# Fitting a minibinder to an acidic and aromatic surface

A surface that mixes carboxylates with nonpolar side chains poses a chemical problem: a binder must cover the greasy patches without burying unpaired charges. The target here, an LTD domain-containing protein from a Flavobacteriales bacterium, has such a surface. Its sequence may represent one domain of the protein, and the binder is a 92-residue helical miniprotein. All structures and outcomes are computed, with no experimental measurements behind them.

Target sequence: MNKLYTLTLCIFSVIAFSSCEKCSTCTTTSEDPETFGTVITDEVCGSGRDYDDQIEIYNTANWDCVEND

Starting binder: DNEHREKRKRIIANMIEKQLERIKRKVEKKGVKNAEEILDKTEEARKHLEDGNLEKVLEILDEIEEMVKDEDDEILNKVLAAKMFAEKLLSQ

The predicted pose of the binder on its target:
């Protein structure tokens, strides 16, 4: 019983650790007159094409994205 | 092409909706000044986003910005992000 649970936990831990999820921190500044110069920060996490598409949207919206770690 | 453009629009719309939900949760948690009005405006913006009425979404976000700009920097941050994405979507 304990050995089966231990093996299962190790398998799930390895799978979760290898999920390849990425996170980026994206920043920009407000150009609105009322909040001019306010730093705007957003974190985006994901994987694959959906993540890449989001990063591209940030880039074309004039945000600077830096991948975490 | 046309399919890539439509997918991009859906992604931007989802990014706006995500910020609206974050605004809602932050307002509910912190109990800021004018919280009930901000929640009503956030829900109204969400409905207009669903209808594709992006000019109304931006108008409502301007109203929320005015209400929070001197009150809470975290909420203001989400409002400004939502505005930038809505402007991006409108320009598509």

Binder helix 1 lies against a target helix bearing D53, I57 and Y58, and reaches target D42 on a strand. Binder helix 4 covers target I40 and W63, while helix 3 passes the target's acidic loop residues D32 and E34. Substitutions are always in the binder, and each round is compared with the working design, the best one so far.

## Round 1: R22->N and K88->R

Following R22->N and K88->R, binding to the target is predicted to be greatly reduced. In helix 1, R22 forms a salt bridge with target D42, whereas the short, neutral asparagine finds no lasting partner. In helix 4, R88 keeps the lysine's hydrogen bonds and packing with target T60. The lost bridge is the likelier cause, although binder K18 moves in on D42 and neither substitution is tested alone. Both are discarded.

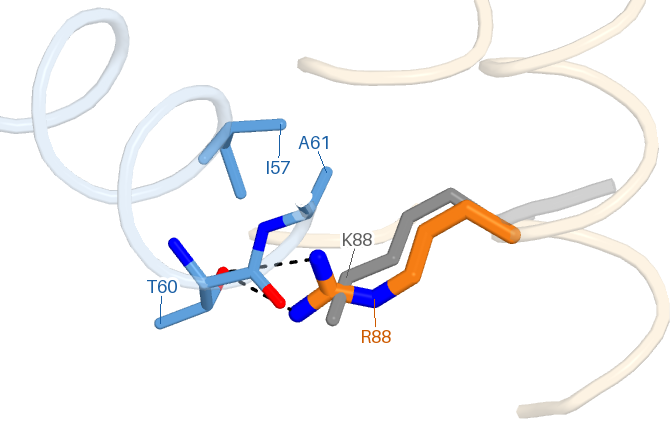
K88->R beside target I57, T60 and A61, with the old side chain gray, the new one orange and target residues blue. Dashes in these pictures mark polar contacts in a single prediction; a bond that most other predictions lack is treated as absent in the text.

## Round 2: R22->K and F85->M

Following R22->K and F85->M, the modelled complex is less stable. Lysine preserves the salt bridge to target D42. In helix 4, F85 packs against target Y58 and W63, but methionine reaches only Y58. A flexible chain may be a poor replacement for a flat ring here, though the lysine could also contribute. Neither is kept.

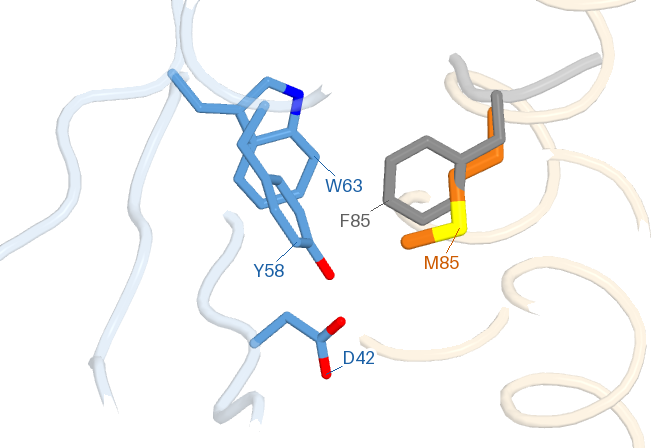
F85->M with target D42, Y58 and W63.

## Round 3: M15->R and L80->K

M15->R with L80->K produces much looser predicted binding than the working design. M15 in helix 1 normally rests on target I57 and Y58, and L80 in helix 4 on target T35, T38 and I40. The variant cannot be placed reliably, so its contacts are unknown. Putting charges into nonpolar packing sites plausibly carries a high desolvation cost, and the pair is dropped.

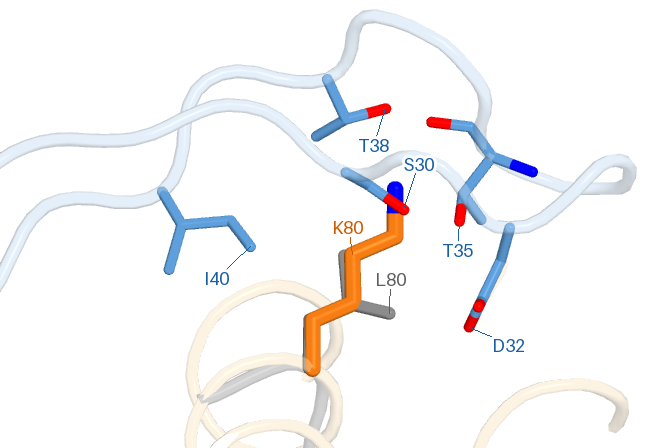
L80->K, overlaid on the earlier design's pose, with target S30, D32, T35, T38 and I40.

## Round 4: R8->A

For R8->A, the computed binding is greatly weakened. R8 in helix 1 packs against target I57, which alanine only grazes. Arginine's long hydrocarbon stem can serve as a packing surface, and removing its charge may also matter near so acidic a target. R8 stays.

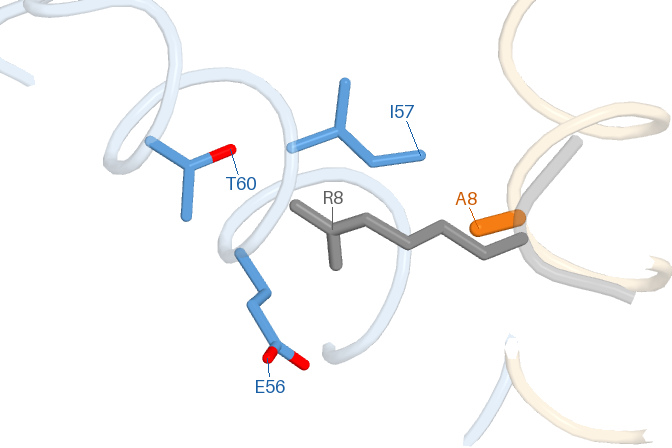
R8->A with target E56, I57 and T60.

## Round 5: K18->R

In the K18->R variant, predicted recognition of the target is improved over the working design. The helix 1 lysine only brushes target E43. Arginine forms a salt bridge with target D42 and hydrogen bonds to target Q54 and Y58, while binder R22 gains a hydrogen bond to the target's E43 backbone.

A guanidinium group can donate hydrogen bonds in several directions, which probably lets it span the target's strand and helix. Despite some lost contacts with target T35 and T60, this variant becomes the working design.

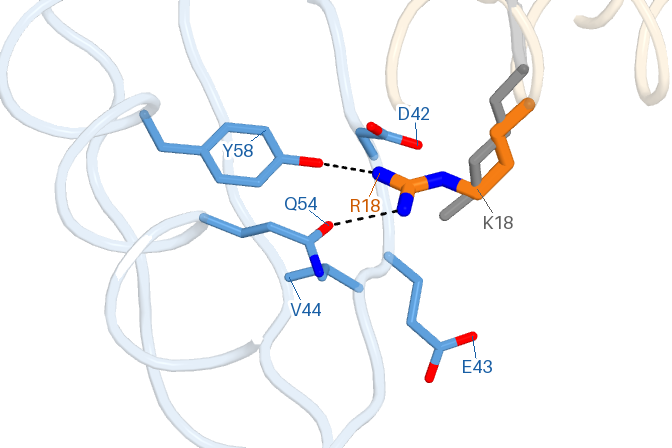
K18->R with target D42, E43, V44, Q54 and Y58.

## Round 6: M15->A and F85->I

Following M15->A and F85->I, binding is expected to be sharply reduced. M15 covers target Q54, I57 and Y58, and F85 meets Y58 and W63. No dependable bound arrangement emerges for the variant. Shrinking both side chains probably hollows out the packing around Y58, but their separate costs are unknown. Both are rejected.

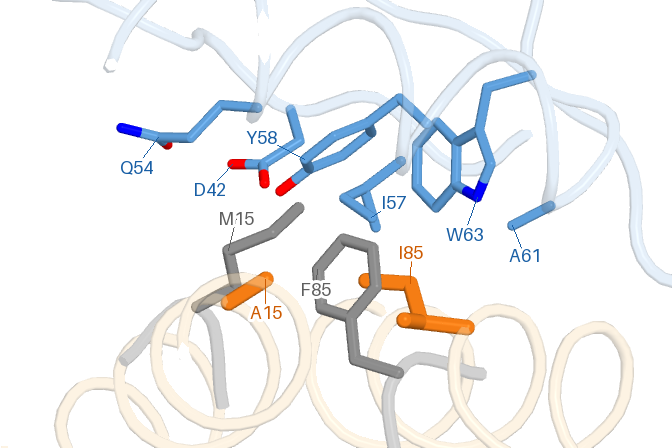
F85->I and M15->A with target D42, Q54, I57, Y58, A61 and W63.

## Round 7: F85->M

Following F85->M alone, the complex is predicted to be much less stable. Methionine again keeps target Y58 but loses W63, and binder R18 loses its hydrogen bond to Y58. This round isolates the substitution, and suggests that the phenyl ring both fits the target's aromatic pair and supports the neighboring polar contacts. F85 is retained.

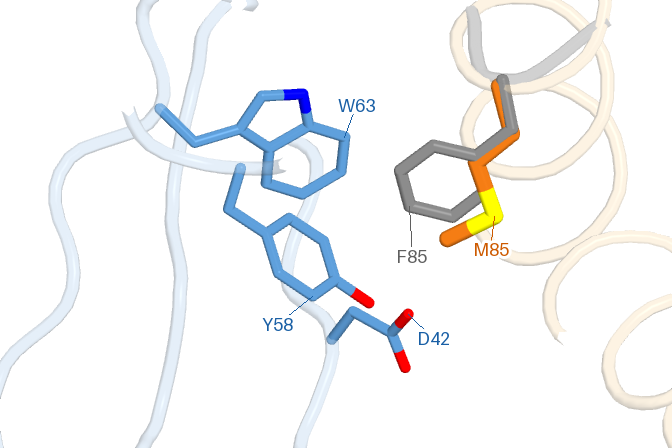
F85->M with target D42, Y58 and W63.

## Round 8: Q19->R

Q19->R, compared with the working design, produces looser modelled binding. Glutamine in helix 1 hydrogen bonds to target D42. Arginine makes a salt bridge there and adds a hydrogen bond to target Y58, but binder R18 loses those same interactions. The adjacent arginines appear to compete for partners, so Q19 stays.

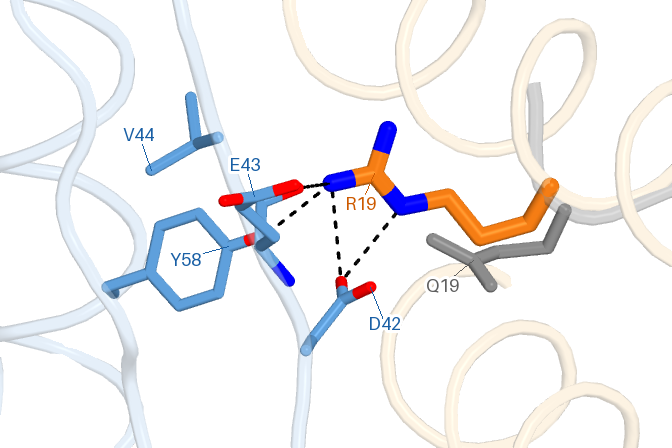
Q19->R with target D42, E43, V44 and Y58.

## Round 9: M15->F and K83->A

For M15->F with K83->A, the prediction is greatly weakened binding. The variant has no well-defined position on the target. A rigid ring may crowd the space that M15 fills against target Q54, I57 and Y58, while alanine cannot make the salt bridge from helix 4's K83 to target D32. Either could be responsible, and neither is kept.

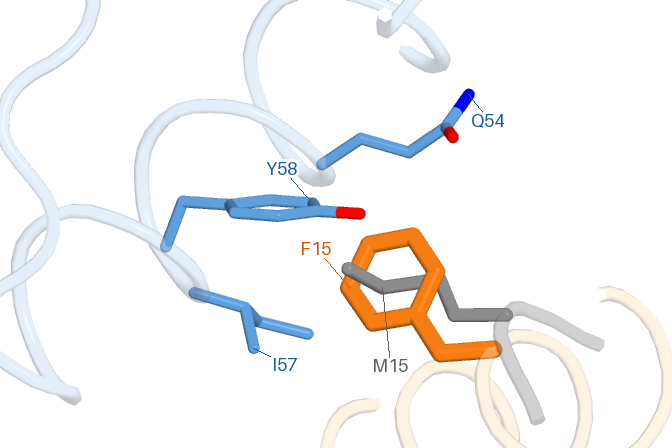
M15->F with target Q54, I57 and Y58.

## Round 10: L80->V

In the L80->V variant, computed recognition is about equal to that of the working design. Valine gives up leucine's packing on target T35 and T38 but still meets I40. Nonpolar contact with I40 may therefore be the useful part of this position. With no clear gain, L80 remains.

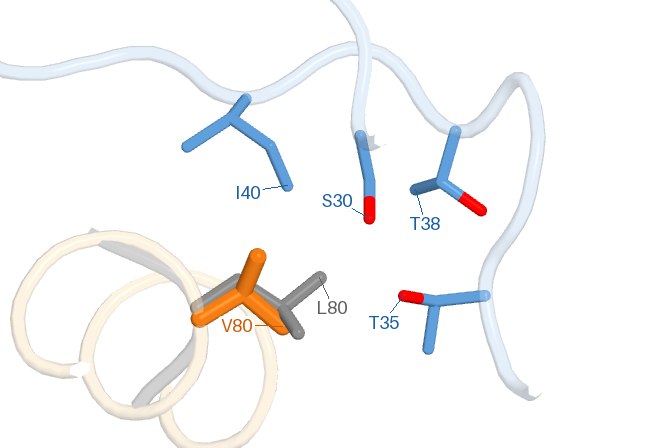
L80->V with target S30, T35, T38 and I40.

## Round 11: I11->V and K69->I

Following I11->V and K69->I, predicted binding is enhanced. In helix 1, valine keeps isoleucine's packing on target D53 and Q54 but loses I57. The loop residue K69 has no persistent contact in the working design, and its replacement only skims target E34 and T35. Binder K88 regains packing on target T60.

These small shifts do not clearly explain the gain, and neither substitution can be credited alone. Both join R18 in the working design.

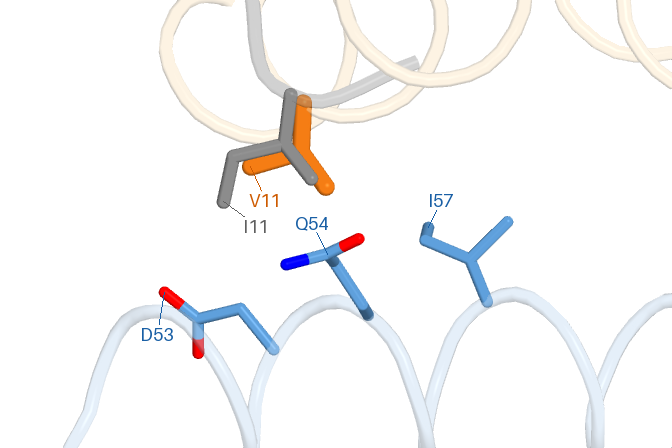
I11->V with target D53, Q54 and I57.

## Round 12: M15->I and E66->H

Following M15->I and E66->H, the modelled complex is about equally stable. Isoleucine keeps target I57 and Y58 but loses Q54. In helix 3, histidine packs against and hydrogen bonds to target E34, where glutamate had no steady partner. However, binder D62 and E65 now lie near the like charge of E34. Gains and losses may cancel, and the working design is unchanged.

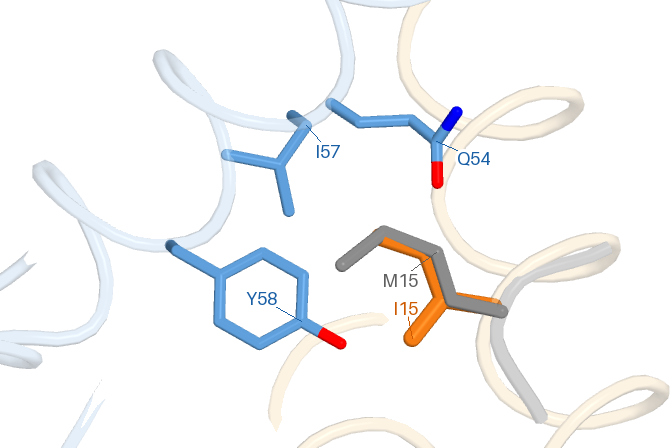
M15->I with target Q54, I57 and Y58.

## Round 13: E66->H and F85->M

E66->H with F85->M produces looser predicted binding than the working design. Histidine again engages target E34, and this time methionine touches both target Y58 and W63. Yet binder R18 loses its bridge to target D42, and binder E65 approaches E34. Reaching the same aromatic partners seems insufficient to replace the phenyl ring, although the histidine's share is unresolved. The pair is dropped.

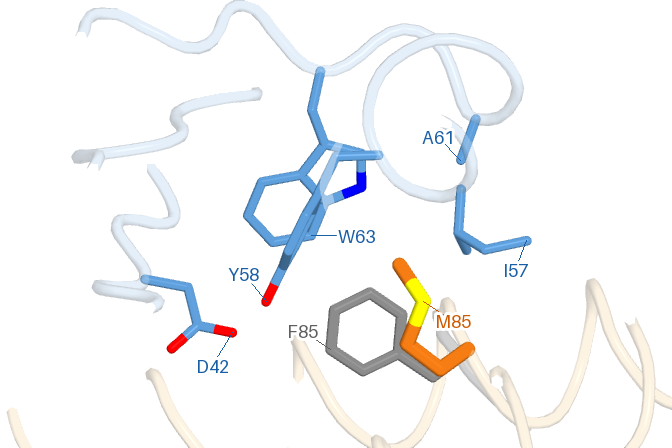
F85->M with target D42, I57, Y58, A61 and W63.

## Round 14: N53->D and F85->M

For N53->D with F85->M, computed binding is greatly weakened. Binder position 53 lies in a loop and makes no sustained target contact in either form. Methionine loses target W63, while binder R18 loses its bonds to target D42 and Y58. This resembles the effect of F85->M alone, so the added negative charge need not be the cause. Neither is adopted.

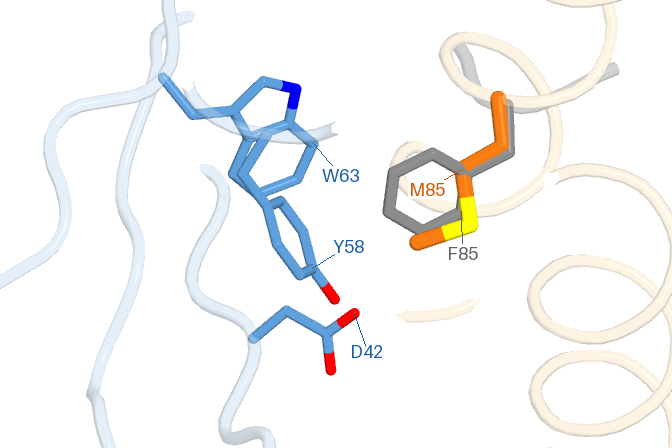
F85->M with target D42, Y58 and W63.

## Round 15: I12->F

In the I12->F variant, predicted recognition is far poorer than in the working design. In helix 1, phenylalanine keeps isoleucine's contact with target I57 and adds T60, and binder R8 gains a salt bridge to target E56. Further along, however, binder V11 loses target Q54, and R18 loses its bonds to target D42 and Y58. The bulky ring may shift the helix, so I12 stays.

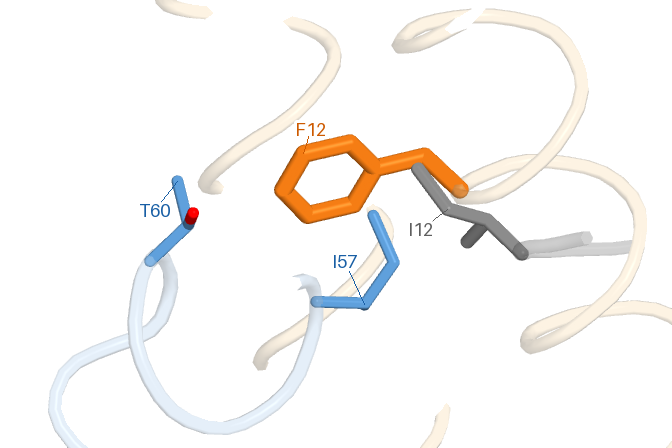
I12->F with target I57 and T60.

## Round 16: M84->E and F85->M

Following M84->E and F85->M, binding is predicted to be strongly reduced. M84 in helix 4 normally packs on target T28, I40 and W63, and the variant yields no trustworthy complex. Burying a carboxylate there would probably be costly, but F85->M is damaging enough alone to obscure that effect. Both are discarded.

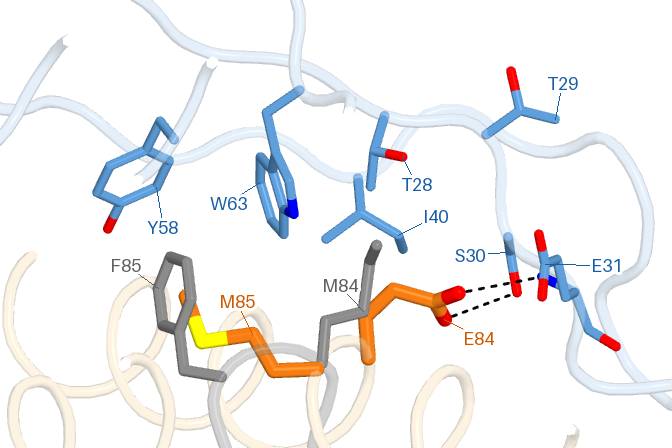
M84->E and F85->M with target T28, T29, S30, E31, I40, Y58 and W63.

## Round 17: K83->R and F85->G

Following K83->R and F85->G, the complex is expected to be much less stable. The model leaves its geometry uncertain. Arginine could in principle preserve the bridge to target D32, whereas glycine removes the ring facing target Y58 and W63 and tends to destabilize helices. Glycine is the stronger suspect, but neither substitution is kept.

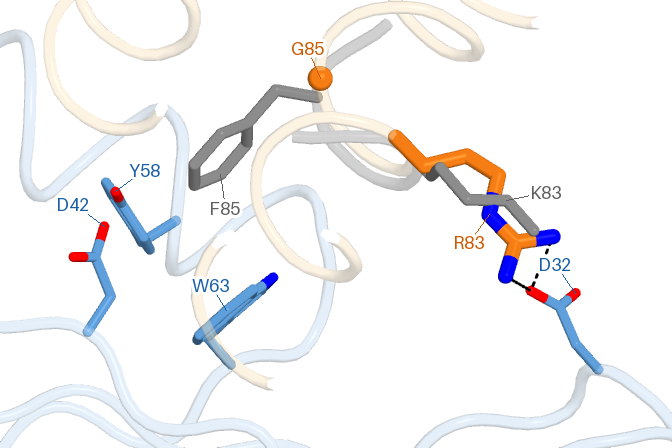
F85->G and K83->R with target D32, D42, Y58 and W63.

## Round 18: R18->L

R18->L produces much looser computed binding than the working design. Arginine pairs with target D42, hydrogen bonds to Q54 and Y58, and packs on V44. Leucine holds none of these contacts. Together with the earlier lysine comparison, this suggests that the site rewards the reach and hydrogen bonding of arginine as well as its charge. R18 stays.

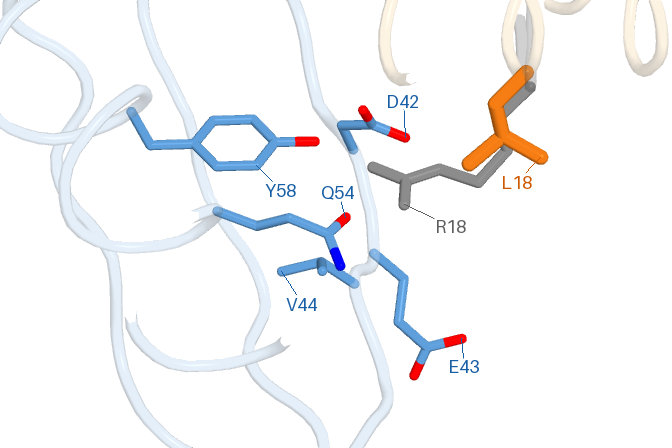
R18->L with target D42, E43, V44, Q54 and Y58.

## Round 19: D62->E

For D62->E, predicted binding is essentially unchanged. Neither side chain at this helix 3 position keeps contact with the target. Lengthening it while preserving its charge presumably leaves the interface undisturbed, and D62 remains.

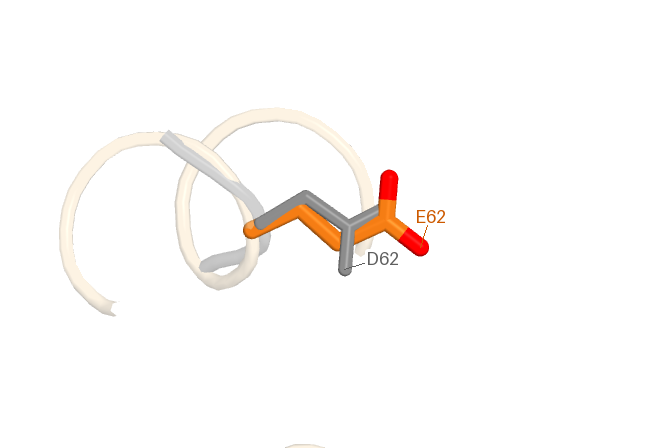
D62->E, with no target residue near enough to be drawn.

## What this target wants from a binder

The best design is the one from round 11, carrying I11->V, K18->R and K69->I. It is predicted to bind better than the starting design, with a confidently modelled interface.

Final binder: DNEHREKRKRVIANMIERQLERIKRKVEKKGVKNAEEILDKTEEARKHLEDGNLEKVLEILDEIEEMVIDEDDEILNKVLAAKMFAEKLLSQ

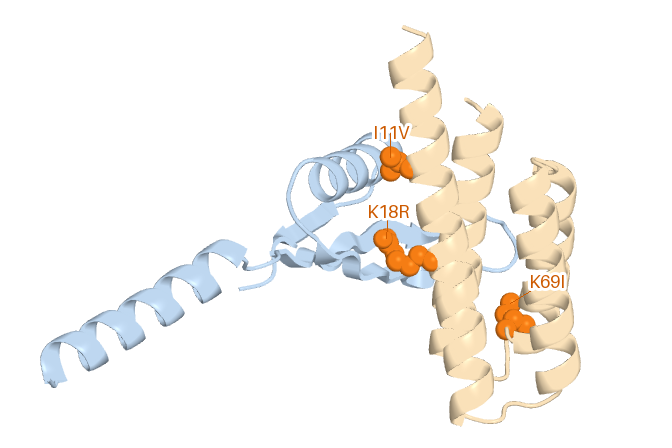
The whole final complex, with the target pale blue, the binder pale orange and side chains that differ from the start shown as orange spheres.

The predictions favor a polar cluster on binder helix 1 facing target D42. Arginine at 18 links that carboxylate to target Q54 and Y58, with neutral Q19 beside it and a positive residue at 22. Along the target helix, they favor a long side chain at binder position 8, modest aliphatic residues at 11 and 12, and methionine, or possibly isoleucine, at 15.

On binder helix 4, the predictions favor phenylalanine at 85 against target Y58 and W63, and leucine or valine at 80 against target I40. The modelled interface also includes binder M84 on target W63, N77 bonded to the target strand's backbone, K83 paired with target D32, and K88 on target T60, though no round isolates their contributions.

The predictions argue against trimming R8, enlarging I12, placing a competing arginine at 19, or giving up R18 or F85. Paired substitutions also caution, less conclusively, against charges at binder positions 15, 80 and 84. Above all, the predictions favor preserving the aromatic packing together with the R18 network, since new contacts gained at their expense do not improve modelled binding.